How does a binder grip a surface where greasy side chains sit right beside charged and polar ones? Covering hydrocarbon is usually favorable, but a polar group stripped of its water needs a new partner. That is the problem posed by a largely helical site on our target, PTS sorbose transporter subunit IIC from Bacillota.

The target sequence is: MGEIVLVRVDDRLIHGQVMTKWSRGMNTNALFVVDNATAKDPFMKDIYTMSSSSSGMTIKVFSEDEVLDYWTKTNFEKFNAILLFKTIAAVDSVIEKGLPVKRLNLGGIAKKADSKFVIPTVAVKPADVELLKKLDEKGVDIFFQTVPDTKSVTFKDALKSL

The binder is a 121-residue nanobody that starts as: QVQLVETGGGLVQPGGSLRLSCTASGFTSTWYSDHWVRQAPGKGLEWLSSIRSDGDTISYADSVKGRFTISRDNAKNTLYLQMNSLQPDDTAVYFCARVVLLEILNWGIYWGQGTQVTVSS

Predicted complex (target, then binder):
């Protein structure tokens, strides 16, 4: 029986050594990219599958509906997985549809107009803050952290400066 | 300096065949995948096929499955696309691309300049 070890938002999805640091610190054997556009892109799916051979982990790409279906039908089989999303809205969407998310890491969201930094790699908009409040009220443990060896900022502390 | 050069394009009649080549130079990695992609006049890029450096992992788009065959010759560092049963809708600039694993979970993507294929009476 599988497990959702962590859900992470990173607008660059899989990049560099950031994900190898997260996977080493956890009991994980899988990395699931959840992004509707990526799931229908054979070019990017091939790239991620190639990385499975080199990373020592199983990497799969899902749409939002596909990851929900896979969880519902199989409980992720043997996979203890980190799930990667590009946006907070996509995470909210799958939680609304019944994906049992316990912990949400915000690791990479680029600065935009109307956004404020919480940590150097994550800036959030007012609309993002409202989504995060909703998720926090549902009991999701929300924290801001780029890599495991940097300081983690809780959602409660982030709200003091937002 | 890395380079990809496509050759073998040209004019062919409907129902005909053509073989494209893509010669790679300057690459040092043994972990990569090669791709064929085309761009028809006024259209976006269409992915066609891929083959990994091990030669065993091959994929095709539904639009070309059964008509096109991807292959590679590792001794010549050359990628091929055999195109059969060509139709006017296959008219496009054909590009090869190489995805190279630079380091763990980090990629470089390199493109050739393209070769024109025209299918016309």
């Amino acid at each position: 029986m599988g497990e959702i070890v962590l859900v992470r938002v990173d607008d660059r999805l899989i990049h560099g050594q950031v994900m190898t640091k997260w996977s080493r610190g956890m009991n994980t054997n899988a990395l699931f990219v959840v992004d509707n556009a990526t799931a229908k892109d054979p070019f990017m799916k091939d790239i991620y599958t190639m990385s499975s051979s080199s990373s020592g982990m199983t990497i799969k790409v899902f749409s939002e509906d596909e990851v929900l279906d896979y969880w519902t039908k199989t409980n992720f089989e043997k996979f203890n997985a980190i799930l990667l999303f590009k946006t907070i809205a996509a995470v909210d969407s799958v939680i609304e549809k019944g994906l049992p998310v316990k912990r949400l890491n915000l690791g990479g969201i680029a600065k935009k107009a109307d956004s404020k930094f919480v940590i150097p790699t994550v800036a959030v908009k007012p609309a993002d803050v409202e989504l995060l409040k909703k998720l926090d009220e549902k009991g999701v443990d929300i924290f801001f952290q780029t890599v495991p060896d940097t300081k983690s900022v809780t959602f409660k502390d982030a709200l003091k400066s937002l | 300096q890395v380079q990809l050069v496509e050759t073998g394009g040209g004019l062919v009649q409907p129902g005909g065949s053509l073989r494209l080549s893509c010669t790679a130079s300057g690459f040092t990695s043994t972990w990569y995948s090669d791709h064929w992609v085309r761009q028809a006049p006024g259209k976006g890029l269409e992915w066609l096929s891929s083959i990994r450096s091990d030669g065993d992992t091959i994929s095709y788009a539904d639009s070309v499955k059964g008509r096109f065959t991807i292959s590679r010759d590792n001794a010549k560092n050359t990628l091929y696309l055999q195109m059969n049963s060509l139709q006017p809708d296959d008219t496009a600039v054909y590009f090869c691309a190489r995805v190279v694993l630079l380091e763990i979970l980090n990629w470089g993507i390199y493109w050739g300049q393209g070769t024109q294929v025209t299918v016309s009476s």

All structures and outcomes here come from computation, and none from experiment. Every edit is made in the binder, and each variant is built on and compared with the incumbent, the best design so far.

What happens with I109L, when the CDR3 isoleucine rests against the target's F43 and I47? The variant underperforms in silico, and no reliable pose emerges. Leucine is just as large and about as greasy, so the position of the branch probably matters.

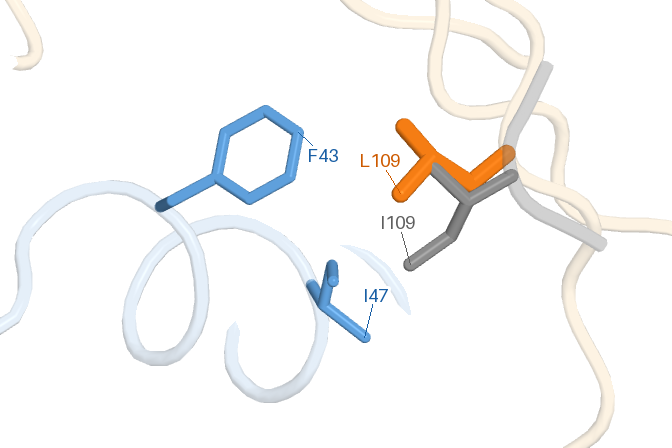
I109L beside target F43 and I47, with the old side chain gray, the new one orange and the target's residues blue. Dashes in these pictures mark polar contacts in a single prediction; a bond that most other predictions lack is treated as absent in the text.

Can the aromatic ring move along CDR3, through W107V with I109Y? W107 lies against target I14, I47 and Y48 and hydrogen-bonds to S51, while I109 covers target F43 and I47. The pair is a predicted loss. With no trustworthy pose, we can only suspect that valine leaves a hollow, that tyrosine crowds its site, or both.

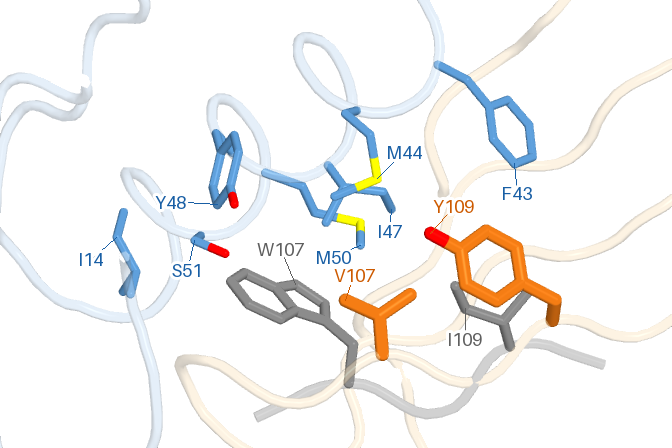
W107V and I109Y, with target residues including I14, F43, I47 and Y48.

What about I104L with W107I? I104, also in CDR3, only grazes target G16, Q17 and T20, whereas W107 sits on the target's I14, I47 and Y48. This variant scores below the incumbent, which is still the starting design. Its placement is uncertain, and the effects of the two edits cannot be separated.

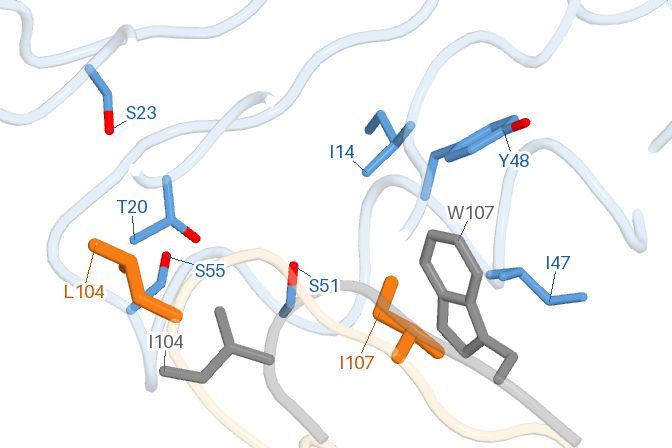
W107I and I104L, with target residues including I14, T20, I47 and Y48.

Does one extra methylene matter in N106Q, where the CDR3 asparagine just brushes target G16? The edit is predicted to be helpful and joins the incumbent. Glutamine lightly touches target Q17, and the binder's L105 loses its backbone hydrogen bond to target G16. These contacts do not explain the gain.

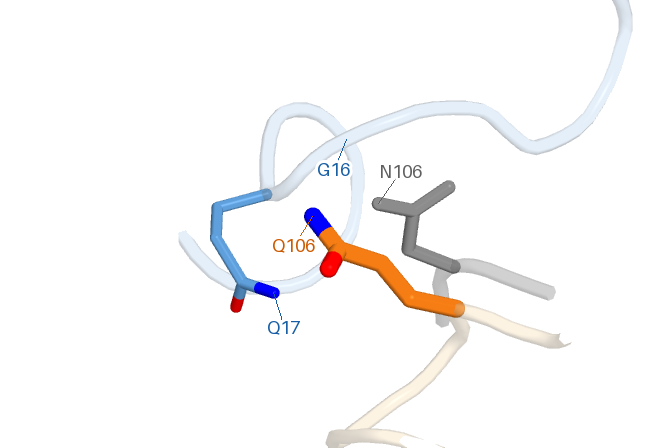
N106Q beside target G16 and Q17.

And D56N, which removes a negative charge from a CDR2 residue that has no lasting contact with the target? It outperforms the incumbent in silico and is carried forward with N106Q. N56 makes no steady contact either, though the binder's L105 now meets target S55. Less repulsion from the target's acidic D46 is a possible reason, but the contacts do not establish it.

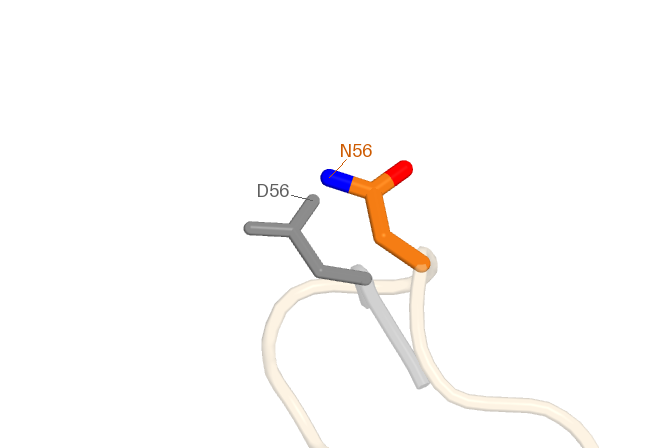
D56N, with no target residue near enough to be drawn.

How does S33R fare together with L101V? S33, in CDR1, hydrogen-bonds to target D46 and touches M50, and L101, in CDR3, leans on target M50 and S51. The result is a large predicted loss, with no dependable pose. Arginine could pair with aspartate in principle but may be too long here, although either edit could be responsible.

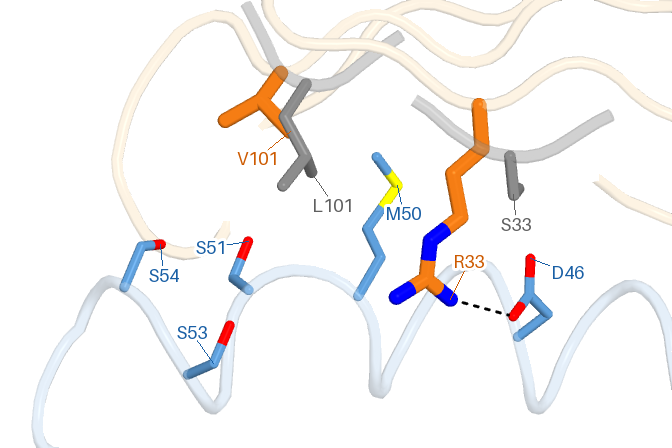
L101V and S33R, with target residues including D46, M50 and S51.

What follows from H35I with I104T? H35, in CDR1, lies against target F43 and D46 and hydrogen-bonds to the latter. In the incumbent, I104 touches target S55 and bonds through its backbone to target Q17. The variant scores far below the incumbent and cannot be placed reliably. Depriving the aspartate of a partner is a plausible cost, but the threonine may contribute too.

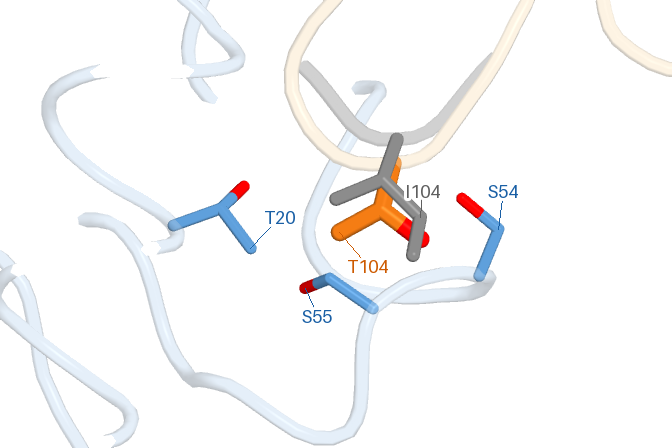
I104T beside target T20, S54 and S55.

What does S33V do alone, replacing the serine that contacts target D46 and M50? It is predicted to be very harmful. No pose can be trusted, but valine has no hydroxyl to offer the aspartate, and its branch may also crowd the site.

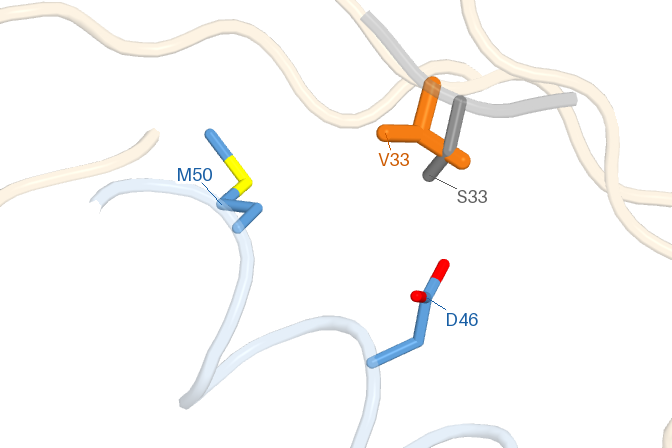
S33V beside target D46 and M50.

Can W107I by itself serve the patch of target I14, I47 and Y48 that tryptophan covers? It underperforms badly in silico, leaving the new contacts unknown. Being hydrophobic is apparently not enough, and the patch probably calls for a broad, flat ring.

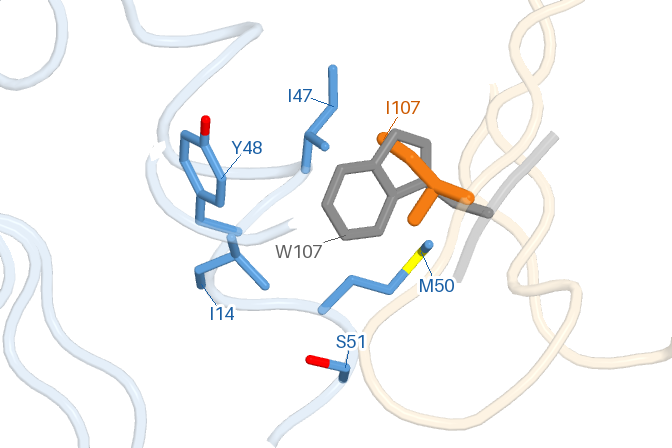
W107I among target I14, I47, Y48, M50 and S51.

What of I109T, which keeps a branch next to the backbone at the position facing target F43 and I47? The predicted loss is large, and no convincing pose is found. Threonine is shorter and more polar, so this site seems to need isoleucine's hydrocarbon bulk as well as its shape.

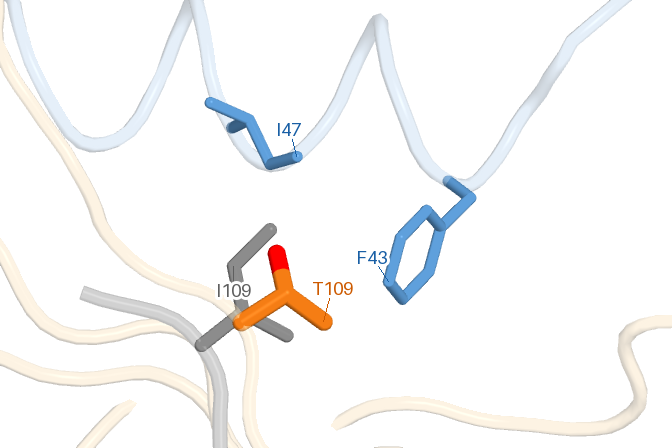
I109T beside target F43 and I47.

What if the side chain touching target D46 and M50 is removed altogether, as in S33G? This scores far below the incumbent, without a settled pose. Glycine cannot crowd anything, so the missing hydrogen bond or a looser backbone is the likelier cause.

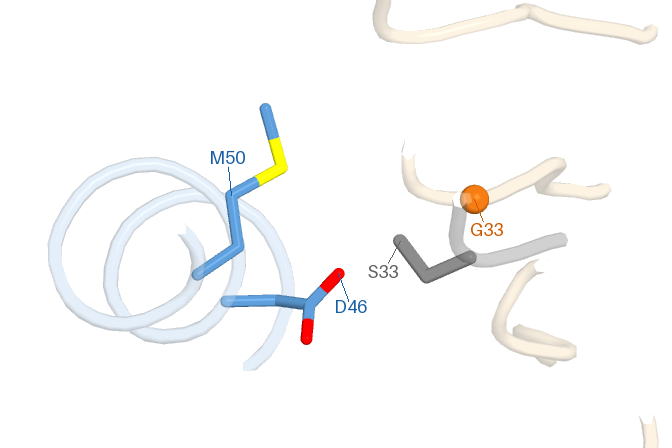
S33G beside target D46 and M50.

How does a different kind of ring do in W107P, where tryptophan meets target I14, I47 and Y48? The edit is predicted to be strongly harmful, and its contacts cannot be read reliably. Proline offers much less surface and restricts the backbone, which may reshape CDR3.

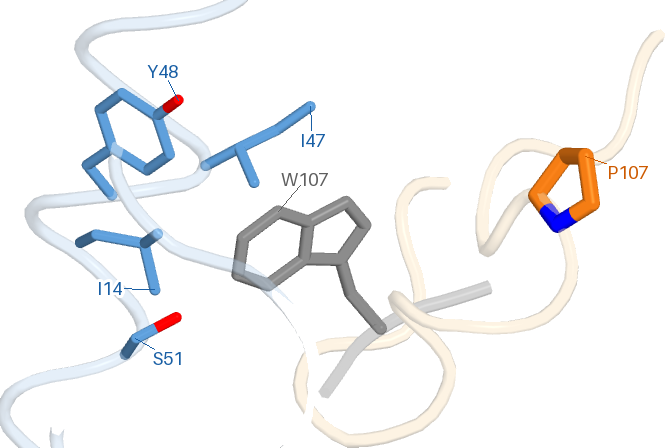
W107P laid onto the incumbent's pose, with target I14, I47, Y48 and S51.

Does a long, flexible side chain suit the serine's place against target D46 and M50, as in S33M? This brings a large predicted loss and no credible pose. Glycine, valine and methionine differ widely in size, so their shared lack of a hydroxyl is the simplest explanation.

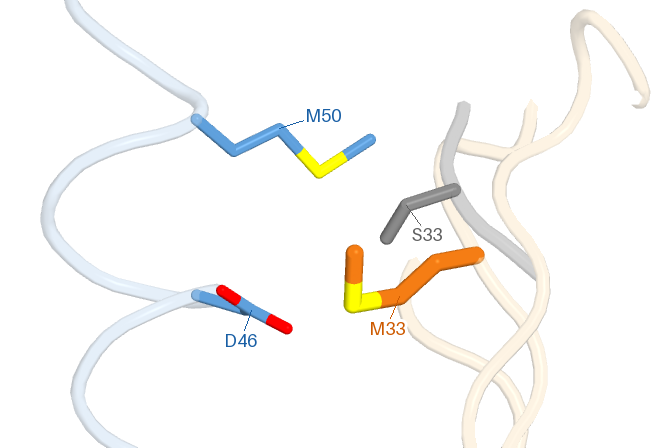
S33M beside target D46 and M50.

What does methionine do in CDR2, through R52M? The arginine forms a salt bridge with target D46, hydrogen-bonds to T49 and lies along M50. The variant underperforms in silico. M52 still touches all three but makes neither polar bond. Elsewhere, the binder's W31 gains contact with target M50, while its W47 loses target F43 and its I104 loses the bond to target Q17. Packing apparently does not make up for the charge pair and hydrogen bonds.

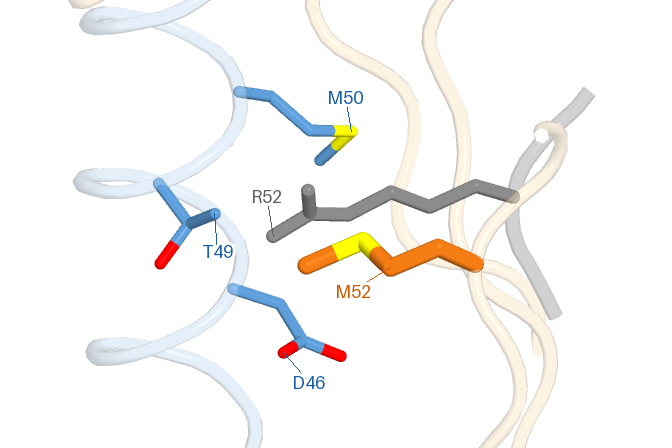
R52M beside target D46, T49 and M50.

How does a more polar CDR3 fare, with I104N and I109R? I104 contacts target Q17 and S55, and I109 sits on target F43 and I47. The pair scores far below the incumbent, and its pose is unresolved. A charge against that greasy patch is probably costly, though the asparagine's share is unknown.

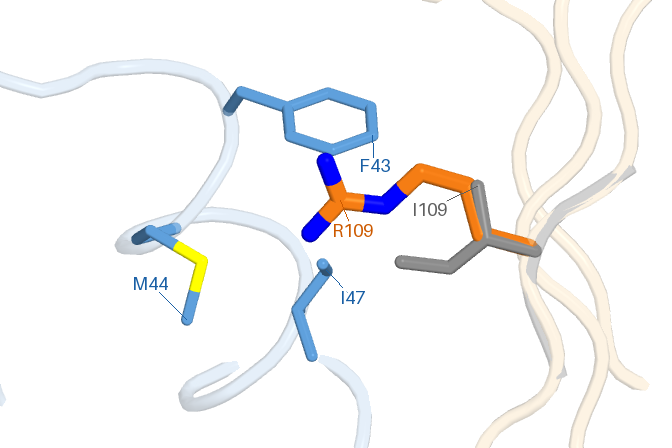
I109R laid onto the incumbent's pose, with target F43, M44 and I47.

What happens when Q106N restores the asparagine and W107F supplies a smaller aromatic ring? Q106 skims target G16 and Q17, and W107 covers target I14, I47 and Y48. Together the edits are predicted to be harmful. N106 rests on target G16, while F107 keeps target I47 and Y48 and trades I14 for M50. Nearby hydrogen bonds also rearrange, with the binder's E103 reaching target Q17. The smaller ring may span the patch less well, but undoing N106Q could also account for the loss.

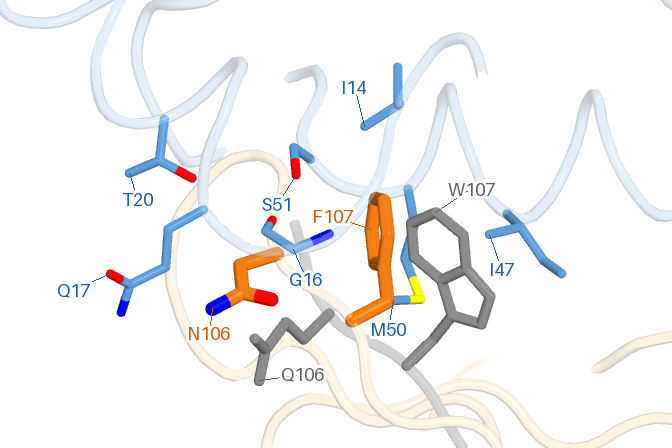
W107F and Q106N, with target residues including I14, G16, I47 and M50.

What comes of L101V with I104F, which shrinks one CDR3 side chain and enlarges another? L101 touches target M50 and S51, and I104 touches target S55 while its backbone bonds to Q17. The predicted gain is large, and the variant becomes the incumbent. V101 keeps only target M50, while F104 spreads across target T20, S51, S55 and M57. The binder's W31 now lies against target M50 and hydrogen-bonds to its backbone, and L105 shifts from target S55 to L31. The ring plausibly fills space that isoleucine leaves open, but neither edit is tested alone, so the credit belongs to the pair.

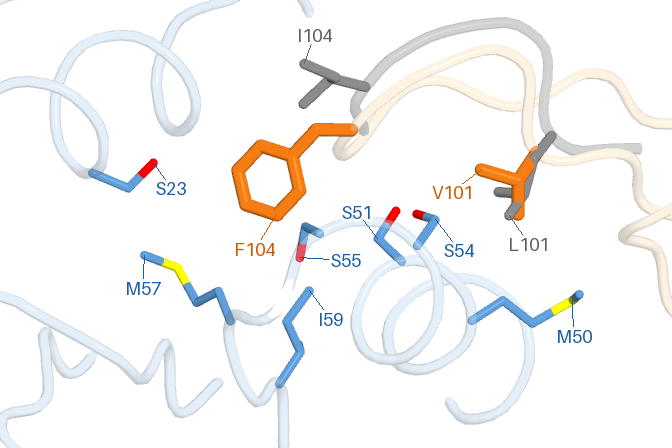
I104F and L101V, with target residues including M50, S51, S55 and M57.

The best design overall carries D56N, L101V, I104F and N106Q. It scores far above the start, and its interface is modelled with confidence.

Its sequence is: QVQLVETGGGLVQPGGSLRLSCTASGFTSTWYSDHWVRQAPGKGLEWLSSIRSDGNTISYADSVKGRFTISRDNAKNTLYLQMNSLQPDDTAVYFCARVVVLEFLQWGIYWGQGTQVTVSS

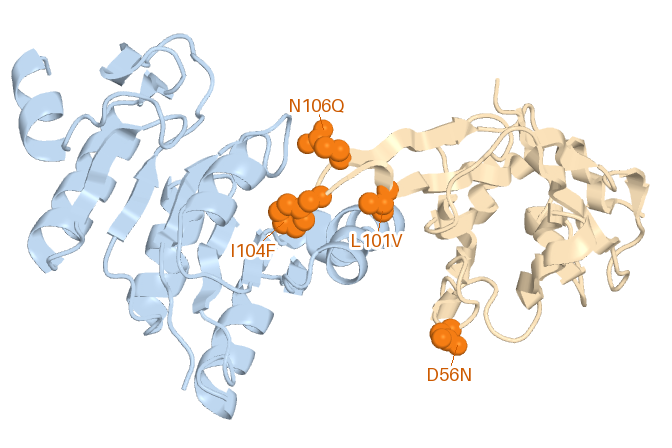
The whole final complex, with the target pale blue, the binder pale orange and the side chains that differ from the start as orange spheres.

So what does this target want from a binder? The predictions favor polar partners around target D46: serine at binder position 33, histidine at 35 and arginine at 52, although the histidine is changed only as part of a pair. Beside them they favor closely fitted hydrophobic side chains, with the binder's W107 across target I14, I47 and Y48 and its I109 on target F43 and I47. The binder's framework W47 and its CDR3 residues V99 and L105 extend that greasy contact in the model, though no variant tests them.

The predictions also favor phenylalanine at binder position 104 together with valine at 101, along with glutamine at 106 and a neutral asparagine at 56. They argue against taking polar partners from the target's aspartate, swapping the tryptophan at 107 for a small aliphatic side chain, or changing the shape or polarity of the isoleucine at 109.